The starting design is a 78-residue minibinder that sits against an HTH hxlR-type domain-containing protein from Bacteroidota, mainly through its first helix.

Target: MTERKTSSTNYRNQSFLEEKCSLNELLDLVSKRWFSDVLFCIQEGNNRFKLIKDDLKYISDTILSDRLKLLERYGLITRTDFDEIPPKVEYSLTDKGEELSGLLGQMCDFSDTLMAKIDTRAKAAALNT

Starting binder: SEAEERARVAALKVKLYGNVKRRYARAALPGEDPQKVAEEVVRKTLERLKDMYPELSEEMLEELYEFIKAVAQALAAQ

The predicted pose of the binder on its target:
């Protein structure tokens, strides 16, 4: 299996998707493990590495660091180094980060409603048997 | 202005609803007492709120505290 041996058509198709369907890129991003969890933690006021780590039990330092860099790369958070002793680094949502966390919150609410309707139908079917 | 403060508090309630739900879900492990989980969620949420928004008046903090408590108690009741 060698994806890098793909033809120029594959490279063009990837570029086309990036230009026309940015939703797919966003969905790939937010589906990464811990991504939305870290974003929500910062939105909830956990604005330092240790605070996020404490809230998201068992996230590794490497993964948390990678997710924070990814969030910063996409302009969803800012990282502020205060150059203090002891060292102080804080993370905060940008306007885009606030917008995305709001959208993800709405998706969570919708998902809860959808799953509840599925459970009700299963319960009703069992009662009719 | 007061109109701006009212809008800000309403927006905070939307955020806090989500915050309380997520904190409760993370803490409500099998075997945990739902009431004790709710109390801890309220305490932590209020602590973060004060840290994030030190400019909130005592009146607004009390309103948001009652909202946080109501949401957490509803989750504990199922």
């Amino acid at each position: 299996m060698t994806e890098r041996k793909t033809s120029s058509t594959n490279y063009r198709n990837q570029s086309f998707l990036e230009e026309k369907c940015s939703l797919n890129e966003l969905l790939d991003l937010v589906s990464k493990r811990w991504f939305s969890d870290v974003l929500f933690c910062i939105q909830e006021g956990n604005n330092r590495f240790k605070l996020i780590k404490d809230d998201l039990k068992y996230i590794s330092d490497t993964i948390l660091s990678d997710r924070l860099k990814l969030l910063e790369r996409y302009g969803l958070i800012t990282r502020t180094d205060f150059d203090e002793i002891p060292p102080k680094v804080e993370y905060s949502l940008t306007d885009k980060g606030e917008e995305l966390s709001g959208l993800l919150g709405q998706m969570c609410d919708f998902s809860d409603t959808l799953m509840a309707k599925i459970d009700t139908r299963a319960k009703a079917a069992a009662l009719n048997t | 202005s007061e109109a701006e403060e009212r809008a800000r508090v309403a927006a905070l309630k939307v955020k806090l609803y989500g915050n309380v739900k997520r904190r409760y879900a993370r803490a409500a492990l099998p075997g945990e007492d739902p009431q004790k989980v709710a109390e801890e969620v309220v305490r932590k949420t209020l602590e973060r709120l004060k840290d994030m928004y030190p400019e909130l008046s005592e009146e607004m903090l009390e309103e948001l505290y009652e909202f946080i408590k109501a949401v957490a108690q509803a989750l504990a009741a199922q």

On binder helix 1, Lys15 forms a salt bridge with target Glu98, Lys21 with Asp109 and Asp112, and Arg26 with Glu44 and Asp55. Binder Asn19, Arg22 and Arg23 also gather around target Glu44. From helix 2, Lys44 pairs with target Asp55, while Arg48 and Met52 lie against target Gly45. All structures and binding outcomes here are computed, not measured.

## Variant 1: P30F

P30F is predicted to be neutral. Binder Pro30 has no lasting contact, whereas the phenylalanine rests against target Tyr58. However, the binder shifts, its Arg22, Arg23 and Arg26 lose their bonds to target Glu44, and its Glu40 approaches the like-charged target Asp55. Gains and losses may cancel, and the starting design remains the running best.

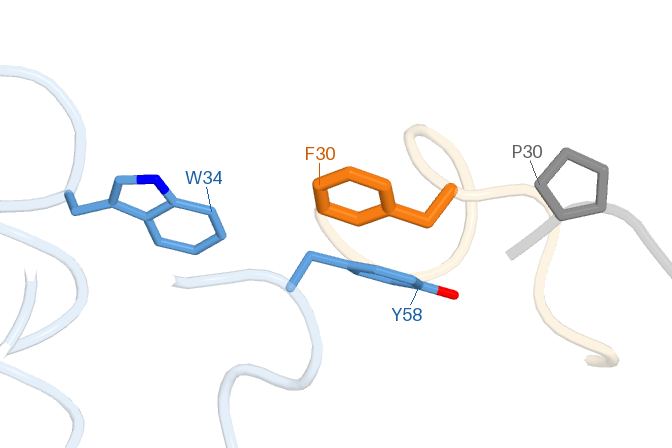
P30F near target Trp34 and Tyr58, with the old binder overlaid on the new pose (old side chain gray, new orange, target residues blue). In every panel, a dashed line is a polar contact in that particular model; the discussion ignores those that don't recur across predictions.

## Variant 2: R22E

R22E ranks far lower. Binder Arg22 lies against target Phe40, hydrogen-bonds to Gln43 and pairs with Glu44. With glutamate there, the binder cannot be placed reliably, plausibly because those interactions give way to repulsion between acids.

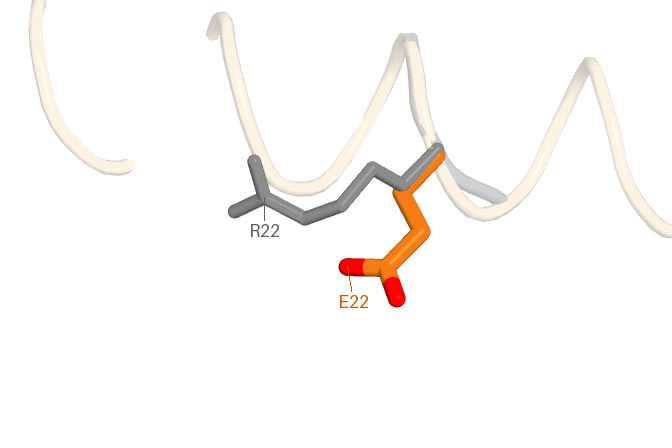
R22E, with the old binder overlaid on the new pose and no target residue near enough to draw.

## Variant 3: L29R/P30F/K36A

L29R/P30F/K36A ranks about level and is not kept. None of the replaced residues has a steady partner. Now binder Phe30 meets target Tyr58, Arg29 grazes target Asp37, and Glu32 pairs with target Lys57, while Ala36 stays free. The binder shifts with the same costs around target Glu44 and Asp55 as under P30F alone, which may offset the gains.

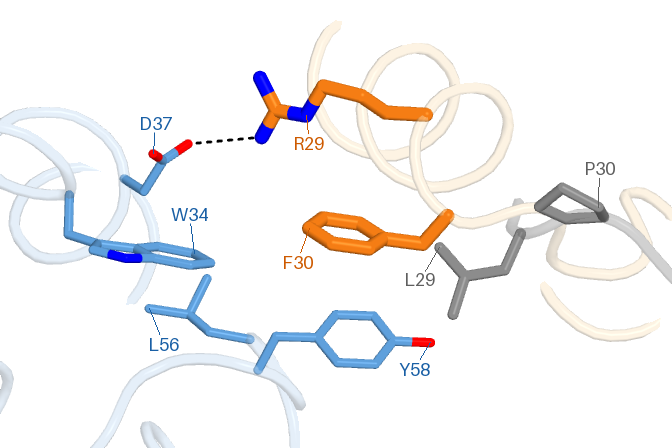
P30F and L29R with target Trp34, Asp37, Leu56 and Tyr58, the old binder overlaid on the new pose.

## Variant 4: R23K

R23K is expected to make little difference. The arginine's hydrogen bond to the backbone of target Glu44 becomes a salt bridge to its side chain, but binder Lys44 loses target Asp55. It looks like an even trade, and the running best stands.

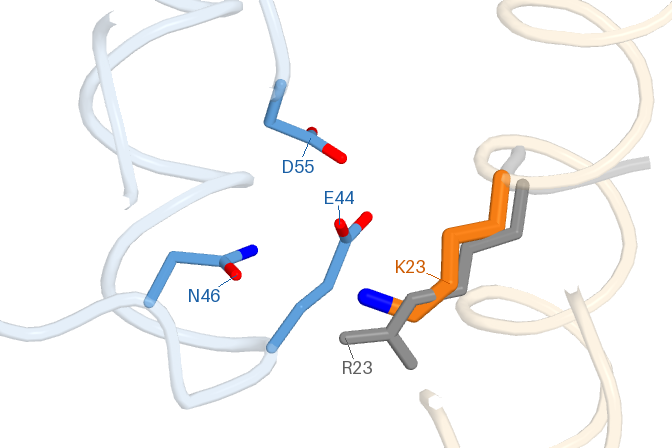
R23K beside target Glu44, Asn46 and Asp55.

## Variant 5: K15N/R22V/M52Q

K15N/R22V/M52Q is predicted to be strongly deleterious. It replaces the binder's partners for target Glu98, Phe40 and Gly45, and no dependable pose emerges. Valine lacks the reach and charge of Arg22, though the loss cannot be assigned to one mutation.

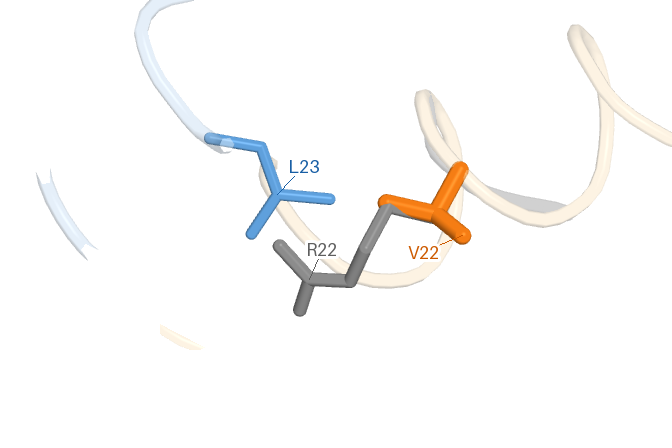
R22V near target Leu23, with the old binder overlaid on the new pose.

## Variant 6: K15L/N19D/R22I

K15L/N19D/R22I also ranks far lower, with its placement uncertain. The binder gives up the positive charges facing target Glu98 and Glu44 and gains an acid where Asn19 touched Glu44. Together these probably suit the acidic surface poorly.

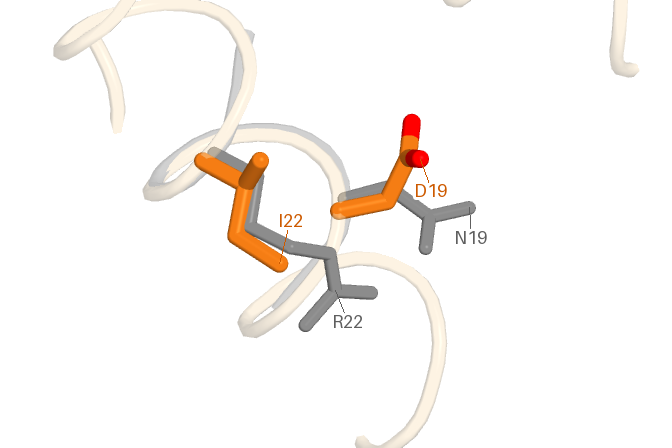
R22I and N19D, with the old binder overlaid on the new pose and no target residue in drawing range.

## Variant 7: Y17F/N19I/R23Q

Y17F/N19I/R23Q is expected to hurt. Binder Tyr17 only brushes target Asp109, while Asn19 and Arg23 both contact target Glu44. Disturbing that cluster is a possible cause, but the new pose is too uncertain to interpret.

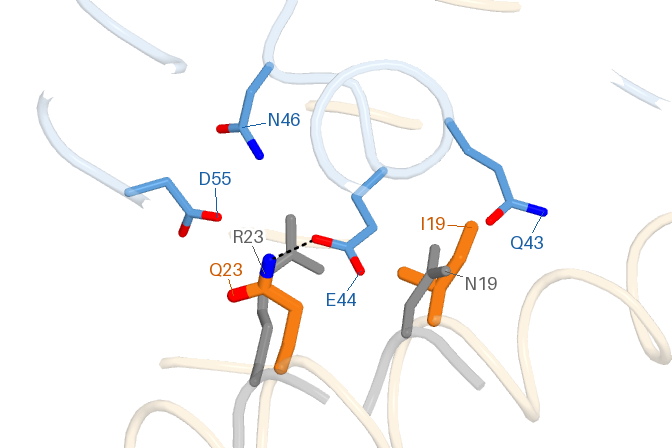
R23Q and N19I with target Gln43, Glu44, Asn46 and Asp55.

## Variant 8: L29R

On its own, L29R is predicted to be neutral and is not kept. Binder Leu29 has no regular partner and the arginine only skims target Tyr58, apparently too lightly to matter.

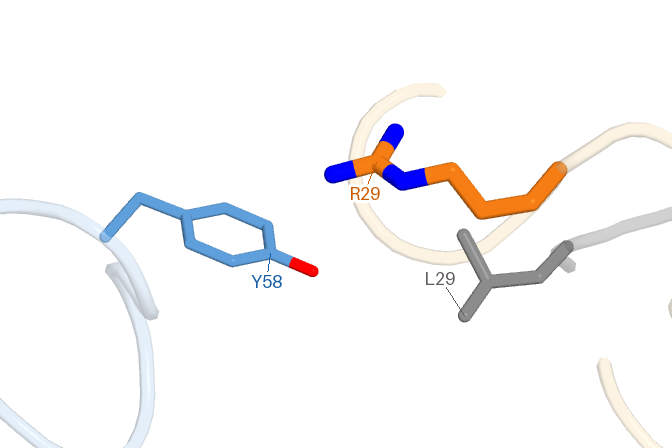
L29R beside target Tyr58.

## Variant 9: K15Y

K15Y ranks lower. Tyrosine cannot reproduce the salt bridge from binder Lys15 to target Glu98, which may be why the binder no longer settles into a clear position.

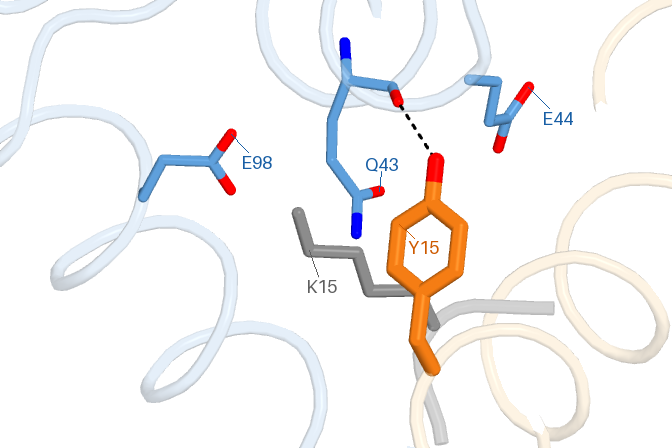
K15Y with target Gln43, Glu44 and Glu98.

## Variant 10: N19I

N19I alone is predicted to be deleterious, so it can do harm without the other mutations of variant 7. Binder Asn19 nestles against target Glu44, and isoleucine leaves the pose in doubt. A branched hydrophobic group is probably a poor neighbor for that carboxylate.

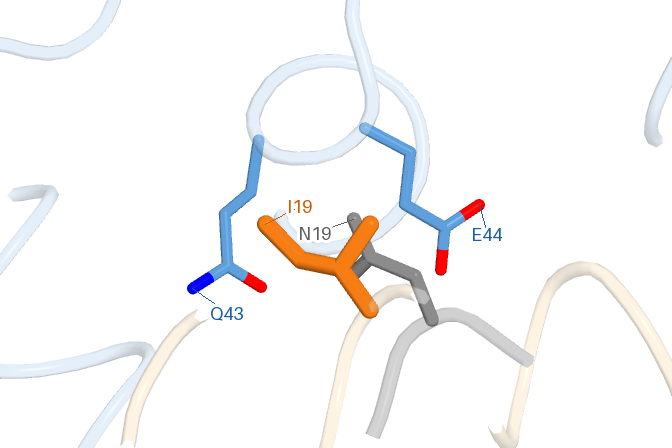
N19I beside target Gln43 and Glu44.

## Variant 11: R22G

R22G is expected to hurt badly. The side chain that engaged target Phe40, Gln43 and Glu44 is gone, and no trustworthy pose remains. Glycine can also weaken a helix, but the similar result with glutamate suggests that losing the arginine is the shared problem.

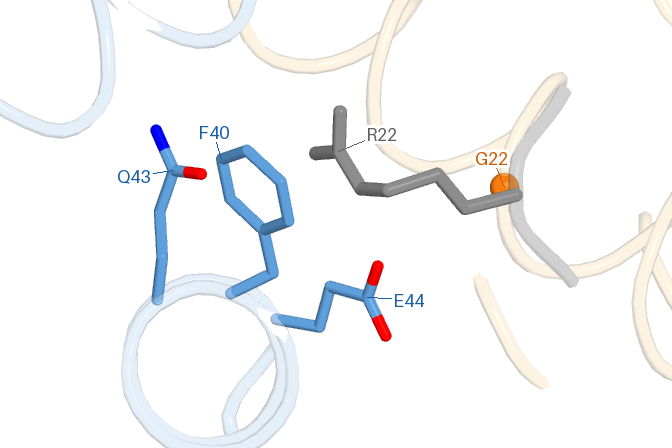
R22G with target Phe40, Gln43 and Glu44.

## Variant 12: N19R/R26A/M52I

With N19R/R26A/M52I, the design ranks far lower and has no clear placement. Alanine cannot keep the salt bridges from binder Arg26 to target Glu44 and Asp55, and the other mutations reshape side chains lying against target Glu44 and Gly45. Any of them could contribute.

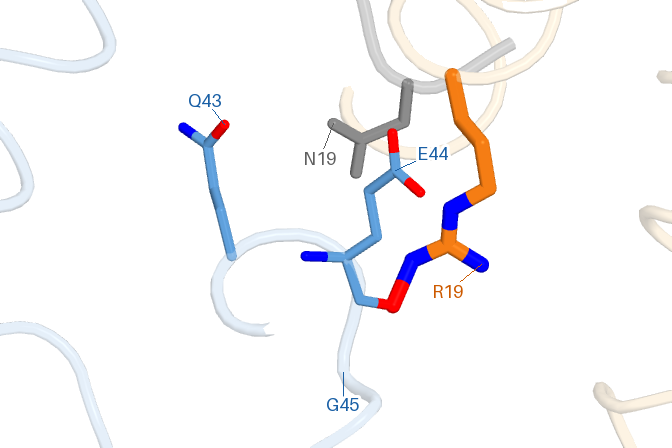
N19R with target Gln43, Glu44 and Gly45.

## Variant 13: R23K/L29R/P30F

R23K/L29R/P30F is predicted to be beneficial and becomes the running best. Binder Lys23 replaces the old backbone hydrogen bond with salt bridges to target Glu44 and Asp55. At previously unengaged positions, Phe30 lies against target Trp34 and Tyr58, and Arg29 grazes target Asp37.

The neighbors rearrange too. Binder Arg26 trades target Glu44 for Asp37, and Glu32 picks up target Lys57 and Tyr58, while binder Arg22 and Lys44 lose their salt bridges. Each mutation is neutral alone, so the benefit belongs to the combination. Perhaps the lysine holds the acidic patch while the phenylalanine reaches the aromatic one.

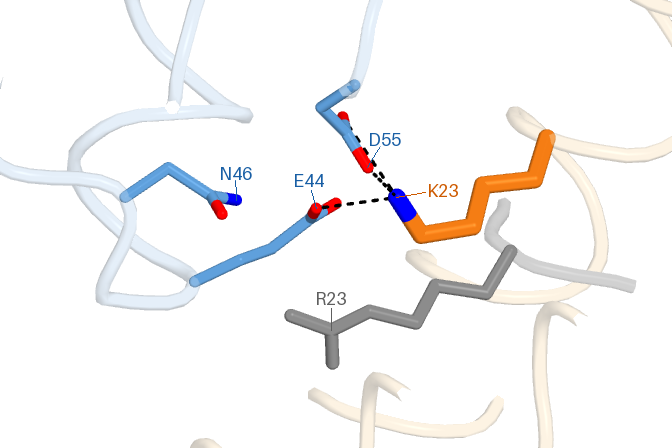
R23K with target Glu44, Asn46 and Asp55.

## Variant 14: K15I/R26G/M52R

Against the new running best, K15I/R26G/M52R ranks far lower, and its pose is unresolved. Binder Arg26 had paired with target Asp37 and Asp55 and leaned on Leu56, none of which a glycine can replace. Binder Lys15 had touched target Gln43, and Met52 target Glu44 and Gly45, so the cause may be shared.

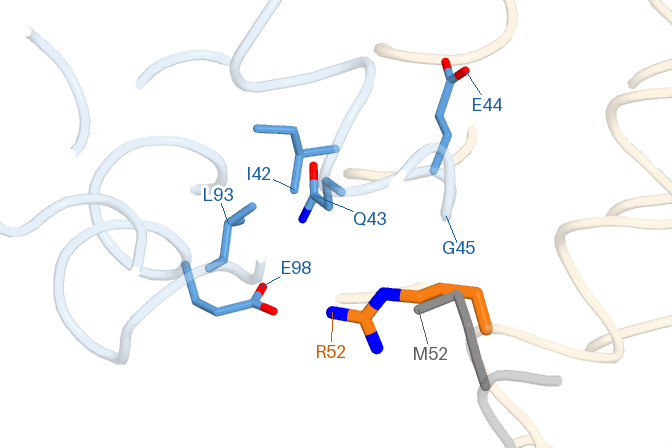
M52R among target Ile42, Gln43, Glu44, Gly45, Leu93 and Glu98.

## Variant 15: K36A

K36A is expected to help and is carried forward. Neither lysine nor alanine keeps contact with the target here. Binder Lys44 gains a hydrogen bond to the backbone of target Asp54, so the effect may be indirect, but contacts at the mutated site do not explain it.

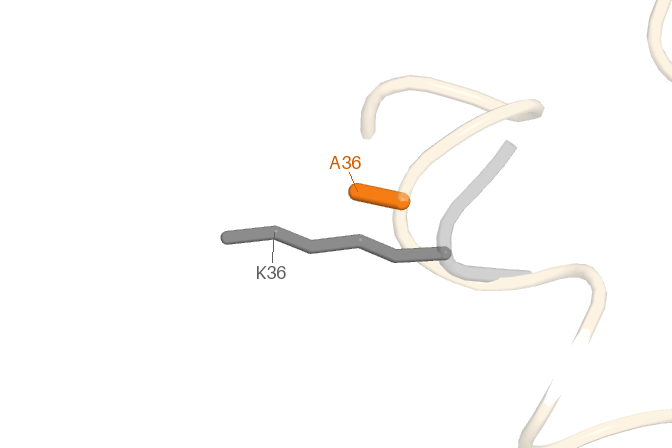
K36A, with no target residue close enough to show.

## Variant 16: G18K/D51E/Y53H

G18K/D51E/Y53H ranks higher and is kept. Binder Glu51 forms a salt bridge with target Arg48 that aspartate did not, plausibly because it is one methylene longer. Binder positions 18 and 53 have no steady partner before or after. Elsewhere, binder Arg22 regains its bridge to target Glu44 and Lys15 leaves target Gln43. D51E is a tempting explanation, but it is never tested alone.

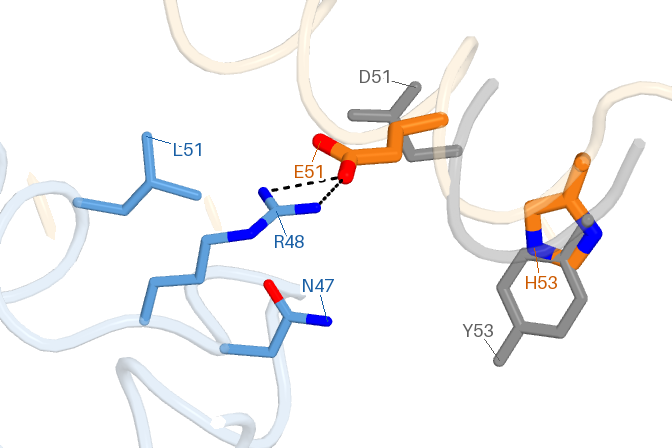
D51E and Y53H with target Asn47, Arg48 and Leu51.

## The resulting design and what the target favors

The overall best is variant 16, carrying G18K/R23K/L29R/P30F/K36A/D51E/Y53H. It ranks far higher than the start, and its interface is modelled with confidence.

Final binder: SEAEERARVAALKVKLYKNVKRKYARAARFGEDPQAVAEEVVRKTLERLKEMHPELSEEMLEELYEFIKAVAQALAAQ

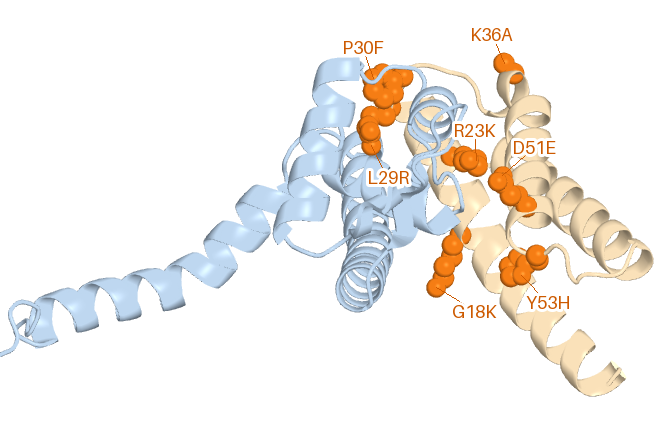
The whole final complex, with the target pale blue, the binder pale orange and side chains changed from the start as orange spheres.

The predictions favor long, positive side chains along binder helix 1. Arg22 has the clearest support, lying on target Phe40 and pairing with Glu44. Around it, Lys21 meets target Asp112, Lys23 meets Glu44 and Asp55, Arg26 meets Asp55 and Leu56, and Arg29 meets Asp37. An aromatic ring at binder position 30 suits target Trp34 and Tyr58, though its predicted benefit appears only together with Lys23 and Arg29.

Further along, the favored design offers acids to the target's bases: Glu32 and Glu40 to target Lys57, and Glu51 to target Arg48. Binder Arg48 and Met52 cover the loop around target Gly45, and alanine is preferred to lysine at binder position 36.

The predictions argue against replacing binder Arg22, or exchanging the small, polar Asn19 for isoleucine. Tyrosine at position 15 is disfavored in the starting design, and removing Arg26 looks risky, although that is only tried alongside other mutations.